The surface covered by this antibody Fv centered on a helix and the loop after it in UPF0235 protein A2V45_07930, a bacterial protein. Every effect reported here was estimated from a predicted structure of the complex, and neither structures nor effects were checked by experiment.

Target: MKGEGEARKKLLTVRVHPGSRKAKVEKLGEGEYRVHVLAPPEKGEANREVVAALADHFGLPPSRLRIVRGERSRIKLVALEPRG

Starting design: VH: EVQLQQSGPELEKPGASVKISCMASGYPVTDLSSNWVKQSNGKSLEWIGNINTQLDFERYNQKFKDKATLTVDKSSSTAYMQLKSLTSEDSAVYYCARIIRPSDNVENNIYWGQGTSVTVSS VL: DIVMTQSPATLSVTPGDRVSLSCRASQSVGSYVHWYQQKSHESPRLLIKYAFENDIPSRFSGSGSGSDFTLSINSVEPEDVGVYYCQNKYSPVYTFGSGTKLEIK

In silico complex, binder last:
């Protein structure tokens, strides 16, 4: 049966590692990731880098990822909403 | 090094179906997303859709929703696209473009197959 | 769907020239634009990921955010001949621009 491409909302715990010249994503466990970014975690640039890196990692448009908690923290909670 | 090999050229009649394969080889990687792209007249690029095996869903450009069906066989690292009810407007080169992480601690990258020419005779 | 408008359609240059290729989105896409190069008889190749990342030769660079994006080549080499495409990676449908053909005079 063809799906509509819709998946359930998922929540990820993201540990931000600043100071990296190249973005990368490491899976640490089920629902837990370390994301390497250049900008400090408390800045909006870091949040954009986290969203971009995770979008690339999961093959999702960035419009379907949202930081729901920890916007200025090294530990961020990110919702994936692949489709509405 | 990740290499994507697509199935060979197809010549079909109107109304037929074709299934194009895209096999990833050369490096054991986690396949994250398989995208398909149509190139018409050697220039115009259109995203058809993608299938995400990690989150278990597929997305289609509405234009292709009733034309294309995307599937993946993870055991063989092969992505497939079936095109149905072919018309002359489906004549194009079709590419798979897959997001693959080539090694630990390396950024995901987009790798492209060599393309599969589909010609629908009138 | 977001329309990506590229200009110029064709750009004729001399090796060593600095050039800029324009891509404009019909609505904001943040920084979520990819740039691809397609040489004759080849598949596309990713040059710039998300407008501000550059994993390819240093002479290529991307800039822009929102709706206006630029791919720059600071010293064109003969091997750079081809068609360059921008792609919206923000919206649910990943739309491409119509391409800019780069030629050597």
């Amino acid at each position: 049966m063809k799906g509509e491409g819709e998946a359930r909302k998922k929540l990820l715990t993201v540990r931000v590692h600043p100071g990296s010249r190249k973005a990368k994503v490491e899976k640490l466990g089920e629902g837990e990731y370390r994301v390497h970014v250049l900008a400090p975690p408390e800045k909006g640039e870091a949040n954009r880098e986290v969203v971009a890196a995770l979008a690339d990692h999961f093959g999702l448009p960035p419009s379907r990822l949202r930081i729901v908690r920890g916007e200025r923290s090294r530990i961020k909670l990110v919702a994936l909403e692949p489709r509405g | 090094e990740v290499q994507l090999q697509q199935s060979g050229p197809e010549l079909e009649k109107p109304g037929a179906s074709v299934k194009i394969s895209c096999m990833a080889s050369g490096y054991p990687v986690t396949d994250l997303s398989s995208n398909w792209v149509k190139q018409s007249n050697g220039k115009s690029l259109e995203w058809i859709g993608n299938i995400n095996t990690q989150l278990d869903f597929e997305r289609y450009n509405q234009k292709f929703k009733d034309k294309a069906t995307l599937t993946v066989d993870k055991s063989s690292s092969t992505a497939y696209m079936q095109l149905k009810s072919l018309t002359s407007e489906d004549s194009a080169v079709y590419y798979c473009a897959r997001i693959i992480r080539p090694s630990d601690n390396v950024e995901n990258n987009i790798y492209w197959g060599q393309g599969t020419s589909v010609t629908v005779s009138s | 769907d977001i329309v990506m408008t590229q200009s110029p359609a064709t750009l004729s240059v001399t090796p060593g020239d600095r050039v800029s290729l324009s891509c404009r989105a019909s609505q904001s896409v943040g920084s979520y634009v990819h740039w691809y190069q397609q040489k004759s008889h080849e598949s596309p190749r990713l040059l710039i990921k998300y407008a501000f990342e550059n994993d390819i030769p240093s002479r290529f660079s991307g800039s822009g955010s929102g709706s206006d994006f630029t791919l720059s080549i600071n010293s064109v080499e003969p091997e750079d001949v081809g068609v360059y495409y921008c792609q919206n990676k923000y919206s649910p449908v990943y739309t491409f621009g119509s391409g800019t053909k780069l030629e050597i005079k």

Numbering ran sequentially along each chain and followed no antibody scheme. Binder residues are marked VH or VL, and unmarked residues belong to the target.

Round 1 changed VH L to V at position 55, VL Y to I at position 32 and VL D to N at position 55. VH L55 had rested against K10, F58, L60 and L80, and VL Y32 against A52 and P62, while VL D55 grazed K22. The set was predicted to be neutral, and the starting design remained the baseline. In a shifted pose, VH V55 touched only P82, VL I32 only A52, and VL N55 nothing consistently. New hydrogen bonds from VH N108 and VL Y50 may have offset the lost packing.

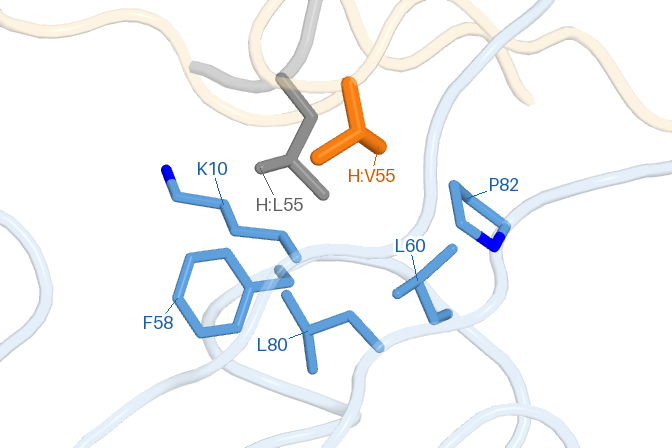
VH L to V at position 55 is shown with K10, F58, L60, L80 and P82, the old side chain in gray, the new in orange and target residues in blue. Throughout, dashed lines are the polar contacts of just the one model drawn; a bond that most other predictions lack is treated as absent in the text.

Round 2 changed VH L to I at position 55, the same leucine beside F58 and L80. Predicted affinity held level, and the change was not kept. The isoleucine retained K10 and L60 and traded F58 and L80 for P82, suggesting that this patch accepted more than one aliphatic shape.

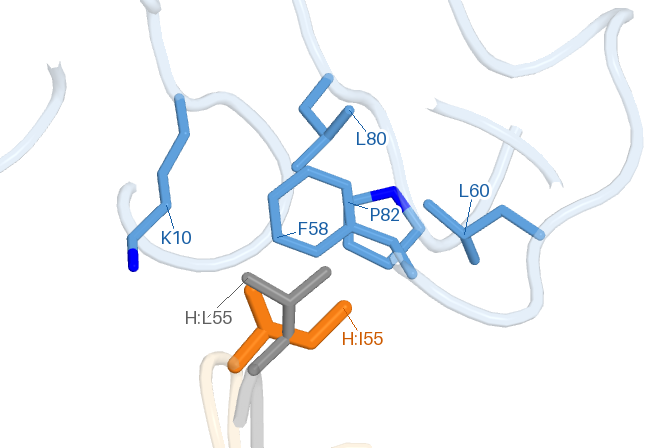
VH L to I at position 55 is shown with K10, F58, L60, L80 and P82.

Round 3 changed VH F to V at position 57, where the CDR-H2 ring had lain on A7, L60 and P82. This was predicted to be beneficial and became the baseline. The valine met P82 and R83, while VH N52 gained packing on F58 and VH Q54 on H57. A smaller side chain may have let the loop settle against the end of the helix.

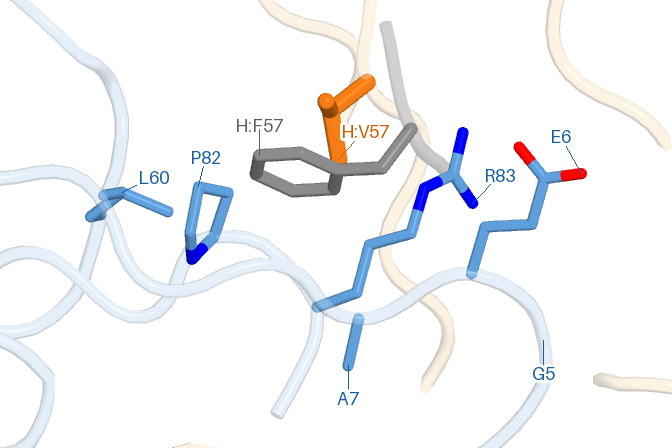
VH F to V at position 57 is shown near A7, L60, P82 and R83.

Round 4 changed VH R to P at position 101 and VH E to A at position 107, both in CDR-H3. The arginine had brushed K24 and V25, and the glutamate had leaned on K22. Predicted affinity rose, and both changes were carried forward. The proline made no lasting contact and the alanine only skimmed K22, so the contacts did not explain the gain.

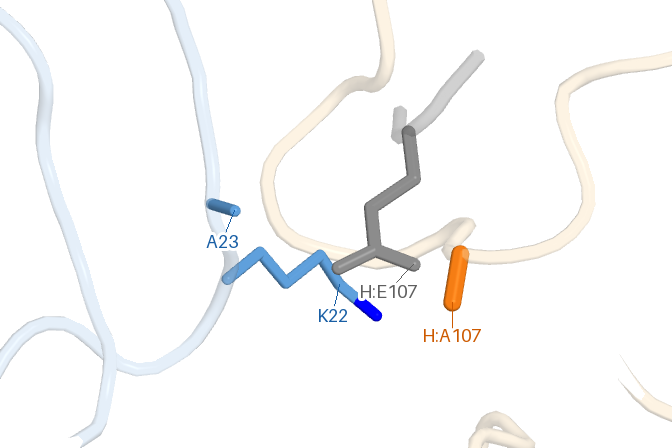
VH E to A at position 107 is shown with K22 and A23.

Round 5 changed VH L to I at position 55, VH N to D at position 105 and VL Y to F at position 94. The leucine had contacted K10, F58, L60 and P82, the asparagine had grazed K22, and the tyrosine had sat on P61. No change in affinity was expected, and the baseline stood. The pose moved, putting VH I55 on F58 and L80 and VL F94 across G59, L60 and P61, with VH D105 free. A new salt bridge from VH D56 to K10 may have balanced the loss of the hydrogen bonds from VH N52 to the target backbone.

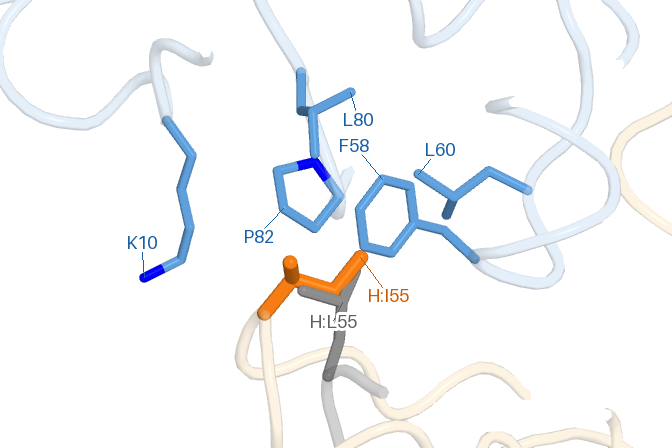
VH L to I at position 55 is shown among K10, F58, L60, L80 and P82.

Round 6 isolated VL Y to F at position 94, removing the hydroxyl from the CDR-L3 ring on P61. Alone, it was predicted to be deleterious and was dropped. The ring again covered G59, L60 and P61, but the pose shifted and VH N52 lost its hydrogen bond to the H57 backbone. On this baseline, the cost seemed to lie in disturbed CDR-H2 contacts.

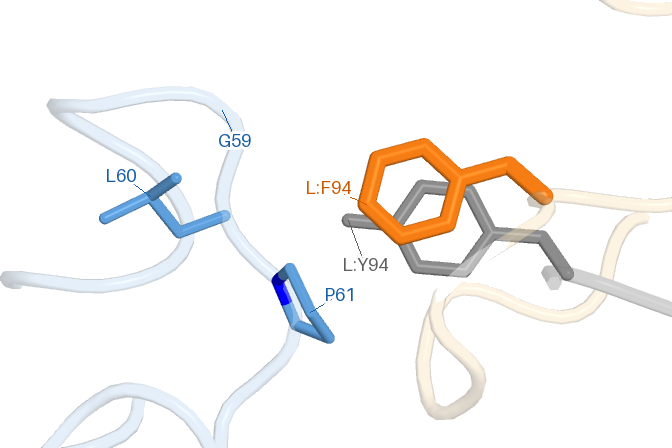
VL Y to F at position 94 is shown with G59, L60 and P61.

Round 7 changed VH N to K at position 52, VH R to K at position 59 and VL S to G at position 31. VH N52 had hydrogen-bonded to the backbone of H57 and F58, VH R59 to that of G59, and VL S31 to R48. Predicted affinity fell sharply, and the baseline was retained. The variant could not be placed reliably on the target, so its contacts were unknown. Replacing several hydrogen-bonding residues at once probably removed anchors, though no single change could be blamed.

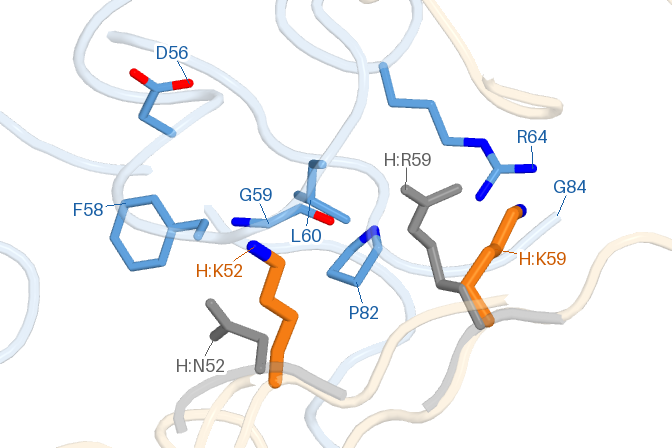
VH N to K at position 52 and VH R to K at position 59 are laid onto the earlier design's pose near D56, F58, G59, L60 and R64.

Round 8 changed VH Q to E at position 54, VH P to G at position 102 and VL P to E at position 92. The glutamine had rested on H57 and F58, VH P102 had brushed A23 and K24, and VL P92 had lain against R64. The combination was expected to enhance affinity and became the baseline. In an adjusted pose, VH E54 formed a salt bridge with K27 and a hydrogen bond to Y33, VL E92 paired with R64, and VH G102 had no stable partner. Matching acids to basic target residues was the likely benefit, although the changes were not separated.

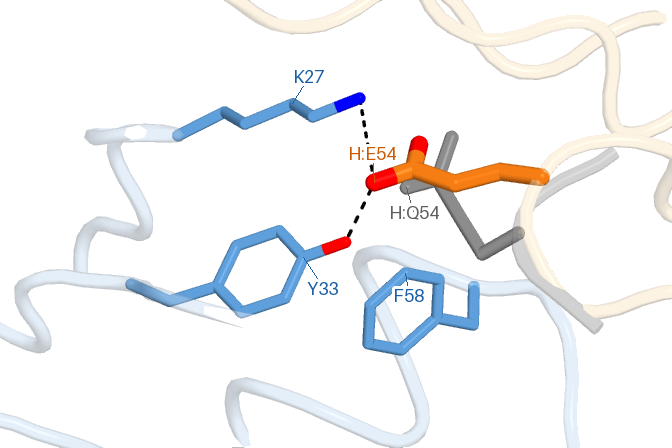
VH Q to E at position 54 is shown with K27, Y33 and F58, the old binder laid onto the new pose.

Round 9 changed VH L to T at position 55 and VH N to W at position 108. The leucine had covered F58 and L80, while the asparagine lightly touched D56 and H57. The pair was predicted to be strongly deleterious and was discarded. The threonine held no contact, the tryptophan merely grazed D56, and the pose moved, breaking the bonds of VH E54 to K27 and Y33. Either the loss of hydrophobic packing or the added bulk could have displaced the binder.

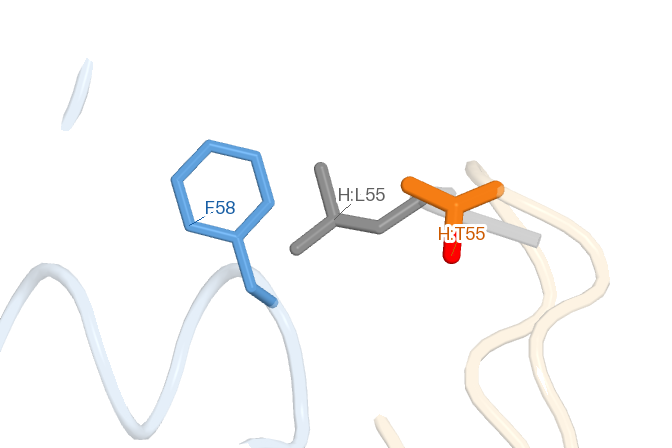
VH L to T at position 55 is shown with F58, the old binder laid onto the new pose.

Round 10 changed VH R to W at position 59 and VL Y to G at position 94. Both old residues had hydrogen-bonded to the G59 backbone and pressed on P61, and the arginine also lay against the like-charged R64. A large fall in affinity was predicted, so neither change was kept. The tryptophan contacted L60, P61 and R64, whereas the glycine made no steady contact. Any relief of charge repulsion was apparently outweighed by losing the hydrogen bonds and the VL ring.

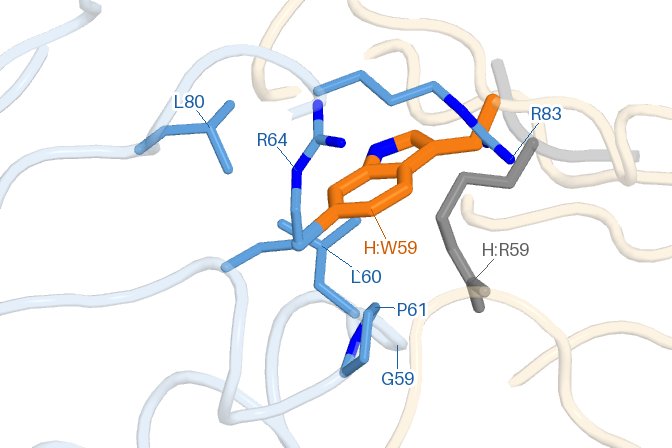
VH R to W at position 59 is shown near G59, L60, P61 and R64.

Round 11 changed VH N to H at position 52, VH S to F at position 103 and VH D to Q at position 104. The asparagine had bonded to the F58 backbone, the serine had no regular partner, and the aspartate skimmed K24. These changes were expected to reduce affinity and were set aside. The histidine bonded to the H57 backbone and leaned on F58, while VH F103 grazed K22 and VH Q104 grazed R21 and K22. The pose shifted and the salt bridge from VH E54 to K27 was lost, a plausible source of the decline.

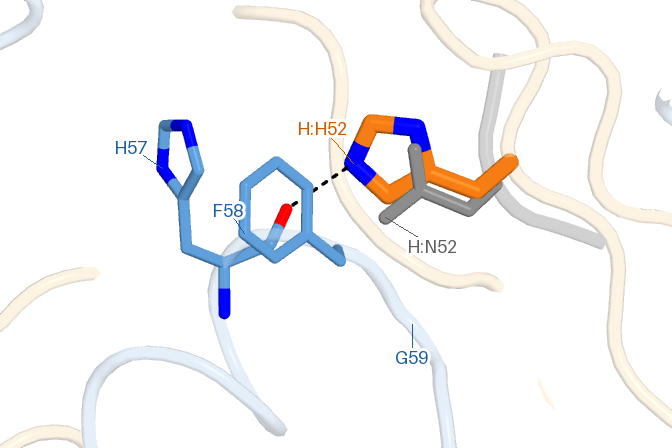
VH N to H at position 52 is shown with H57, F58 and G59, the old binder laid onto the new pose.

Round 12 changed VH D to P at position 104, which had brushed K24, and VL E to D at position 92, which had paired with R64. Predicted affinity fell, leaving the baseline in place. The proline still brushed K24 and the shorter acid still bridged to R64, so the contacts offered no clear explanation.

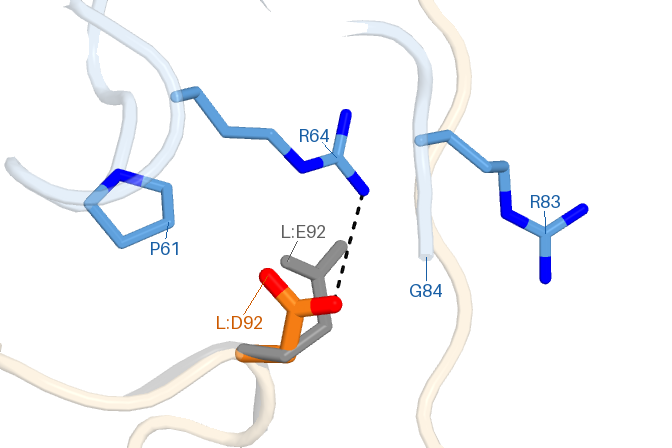
VL E to D at position 92 is shown with P61, R64, R83 and G84.

Round 13 changed VH I to L at position 99, a CDR-H3 residue in faint contact with D56 through G59. The swap was predicted to be neutral and was not adopted. The leucine settled on H57, and VH N50 gained a hydrogen bond to the G59 backbone, apparently to little net effect.

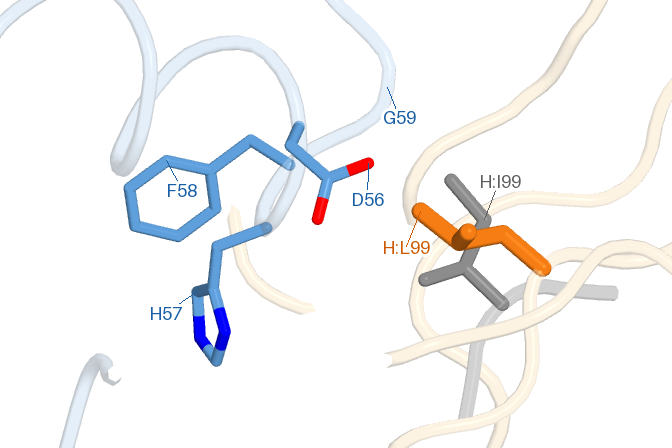
VH I to L at position 99 is shown with D56, H57, F58 and G59.

Round 14 changed VH D to P at position 104 and VH A to S at position 107. The aspartate had just reached K24, and the alanine had no lasting contact. Predicted affinity stayed about the same, and the baseline was kept. Neither new residue engaged the target. Tolerance of the proline here hinted that the shorter acid at VL position 92 had caused the loss in round 12.

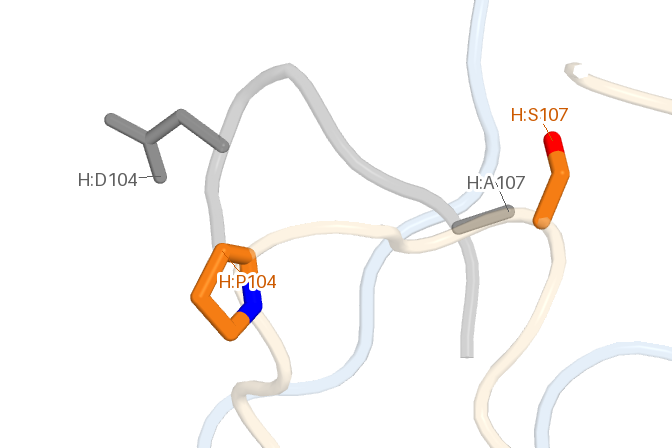
VH D to P at position 104 and VH A to S at position 107 are shown with the old binder laid onto the new pose and no target residue near enough to draw.

Round 15 changed VH E to Y at position 58, a CDR-H2 residue without a consistent target partner. The effect was predicted to be neutral, and the glutamate stayed. The tyrosine found no partner either, which probably explained why such different chemistry mattered so little.

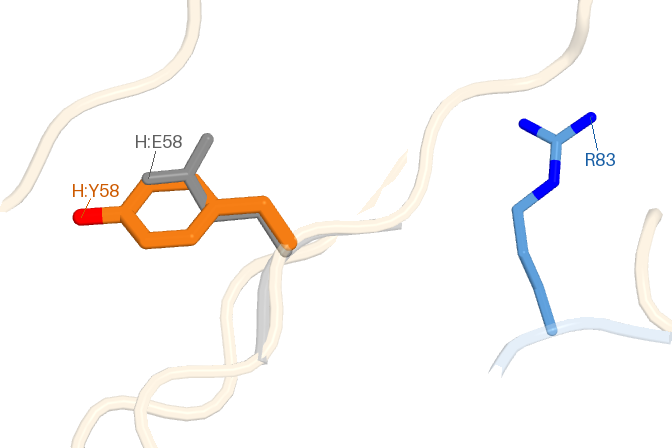
VH E to Y at position 58 is shown with R83.

Round 16 changed VH N to W at position 50, VH I to R at position 99 and VL K to I at position 89. Each had made only light contact: VH N50 with G59 and L60, VH I99 with D56 through G59, and VL K89 with P61 and P62. The set was expected to reduce affinity greatly and was rejected. The tryptophan lay on G59 and L60, the arginine bonded to the backbone of D56 and H57, and VL I89 still grazed the prolines. However, VL K49 lost its salt bridge to D56 and VL Y32 left A52. Larger central side chains may have gained contacts at the expense of those made by VL.

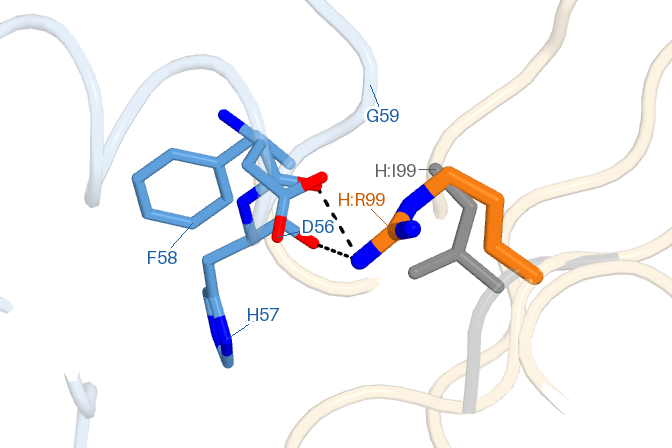
VH I to R at position 99 is shown with D56, H57, F58 and G59.

Round 17 changed VL D to V at position 55 and VL Y to F at position 94. The aspartate had formed a salt bridge with K22, and the tyrosine had touched P61 and bonded to the G59 backbone. The pair was predicted to be beneficial and became the baseline. The valine had no stable contact, the phenylalanine spread over G59, L60 and P61, and VH N50 gained a hydrogen bond to the G59 backbone. Since the same phenylalanine was predicted to be deleterious in round 6, the gain may have depended on the valine or on the changes adopted in round 8.

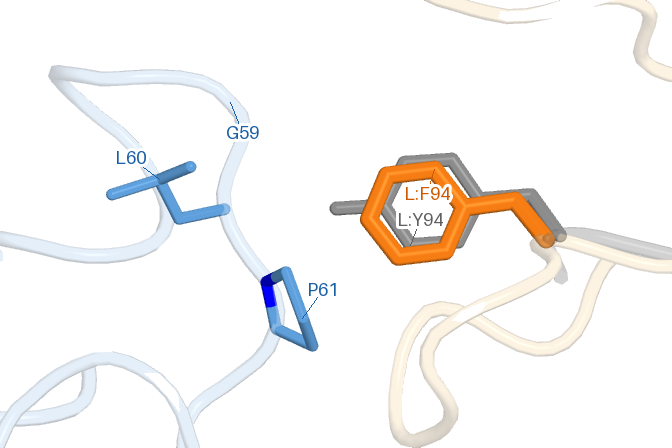
VL Y to F at position 94 is shown beside G59, L60 and P61.

The round 17 design was the best overall, with predicted affinity far above that of the start. It carried VH E54, V57, P101, G102 and A107, together with VL V55, E92 and F94.

Final design: VH: EVQLQQSGPELEKPGASVKISCMASGYPVTDLSSNWVKQSNGKSLEWIGNINTELDVERYNQKFKDKATLTVDKSSSTAYMQLKSLTSEDSAVYYCARIIPGSDNVANNIYWGQGTSVTVSS VL: DIVMTQSPATLSVTPGDRVSLSCRASQSVGSYVHWYQQKSHESPRLLIKYAFENVIPSRFSGSGSGSDFTLSINSVEPEDVGVYYCQNKYSEVFTFGSGTKLEIK

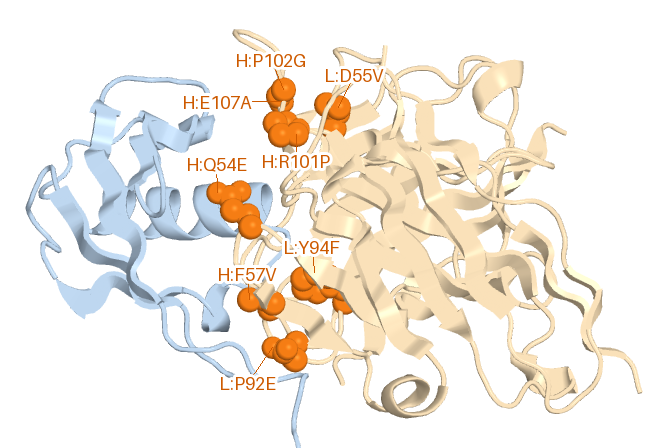
The whole final complex is shown with the target in pale blue, the binder in pale orange and side chains that differ from the start as orange spheres.

Overall, the predictions favored a binder that offered hydrogen bonds to the exposed backbone of F58 and G59, through small polar side chains at VH S33, N50 and N52 and the longer VH R59. Around these they favored hydrophobic cover: an aliphatic residue at VH position 55 against F58 and L80, valine over phenylalanine at VH position 57, and a ring at VL position 94 over P61, with the choice of tyrosine or phenylalanine depending on context. The rings of VL Y32, Y50 and Y90 completed the modelled packing on A52, D56 and P62. At the edges, the favored designs paired charges, VH E54 with K27, VL E92 with R64 and VL K49 with D56, and glutamate seemed preferable to aspartate opposite R64.

The predictions disfavored variants that put bulkier residues at VH positions 50, 52, 59, 99 or 108, threonine at VH position 55 or glycine at VL position 94, though each of these was tried only alongside other changes. Added local contacts often brought no predicted gain when existing hydrogen bonds or salt bridges were lost with them.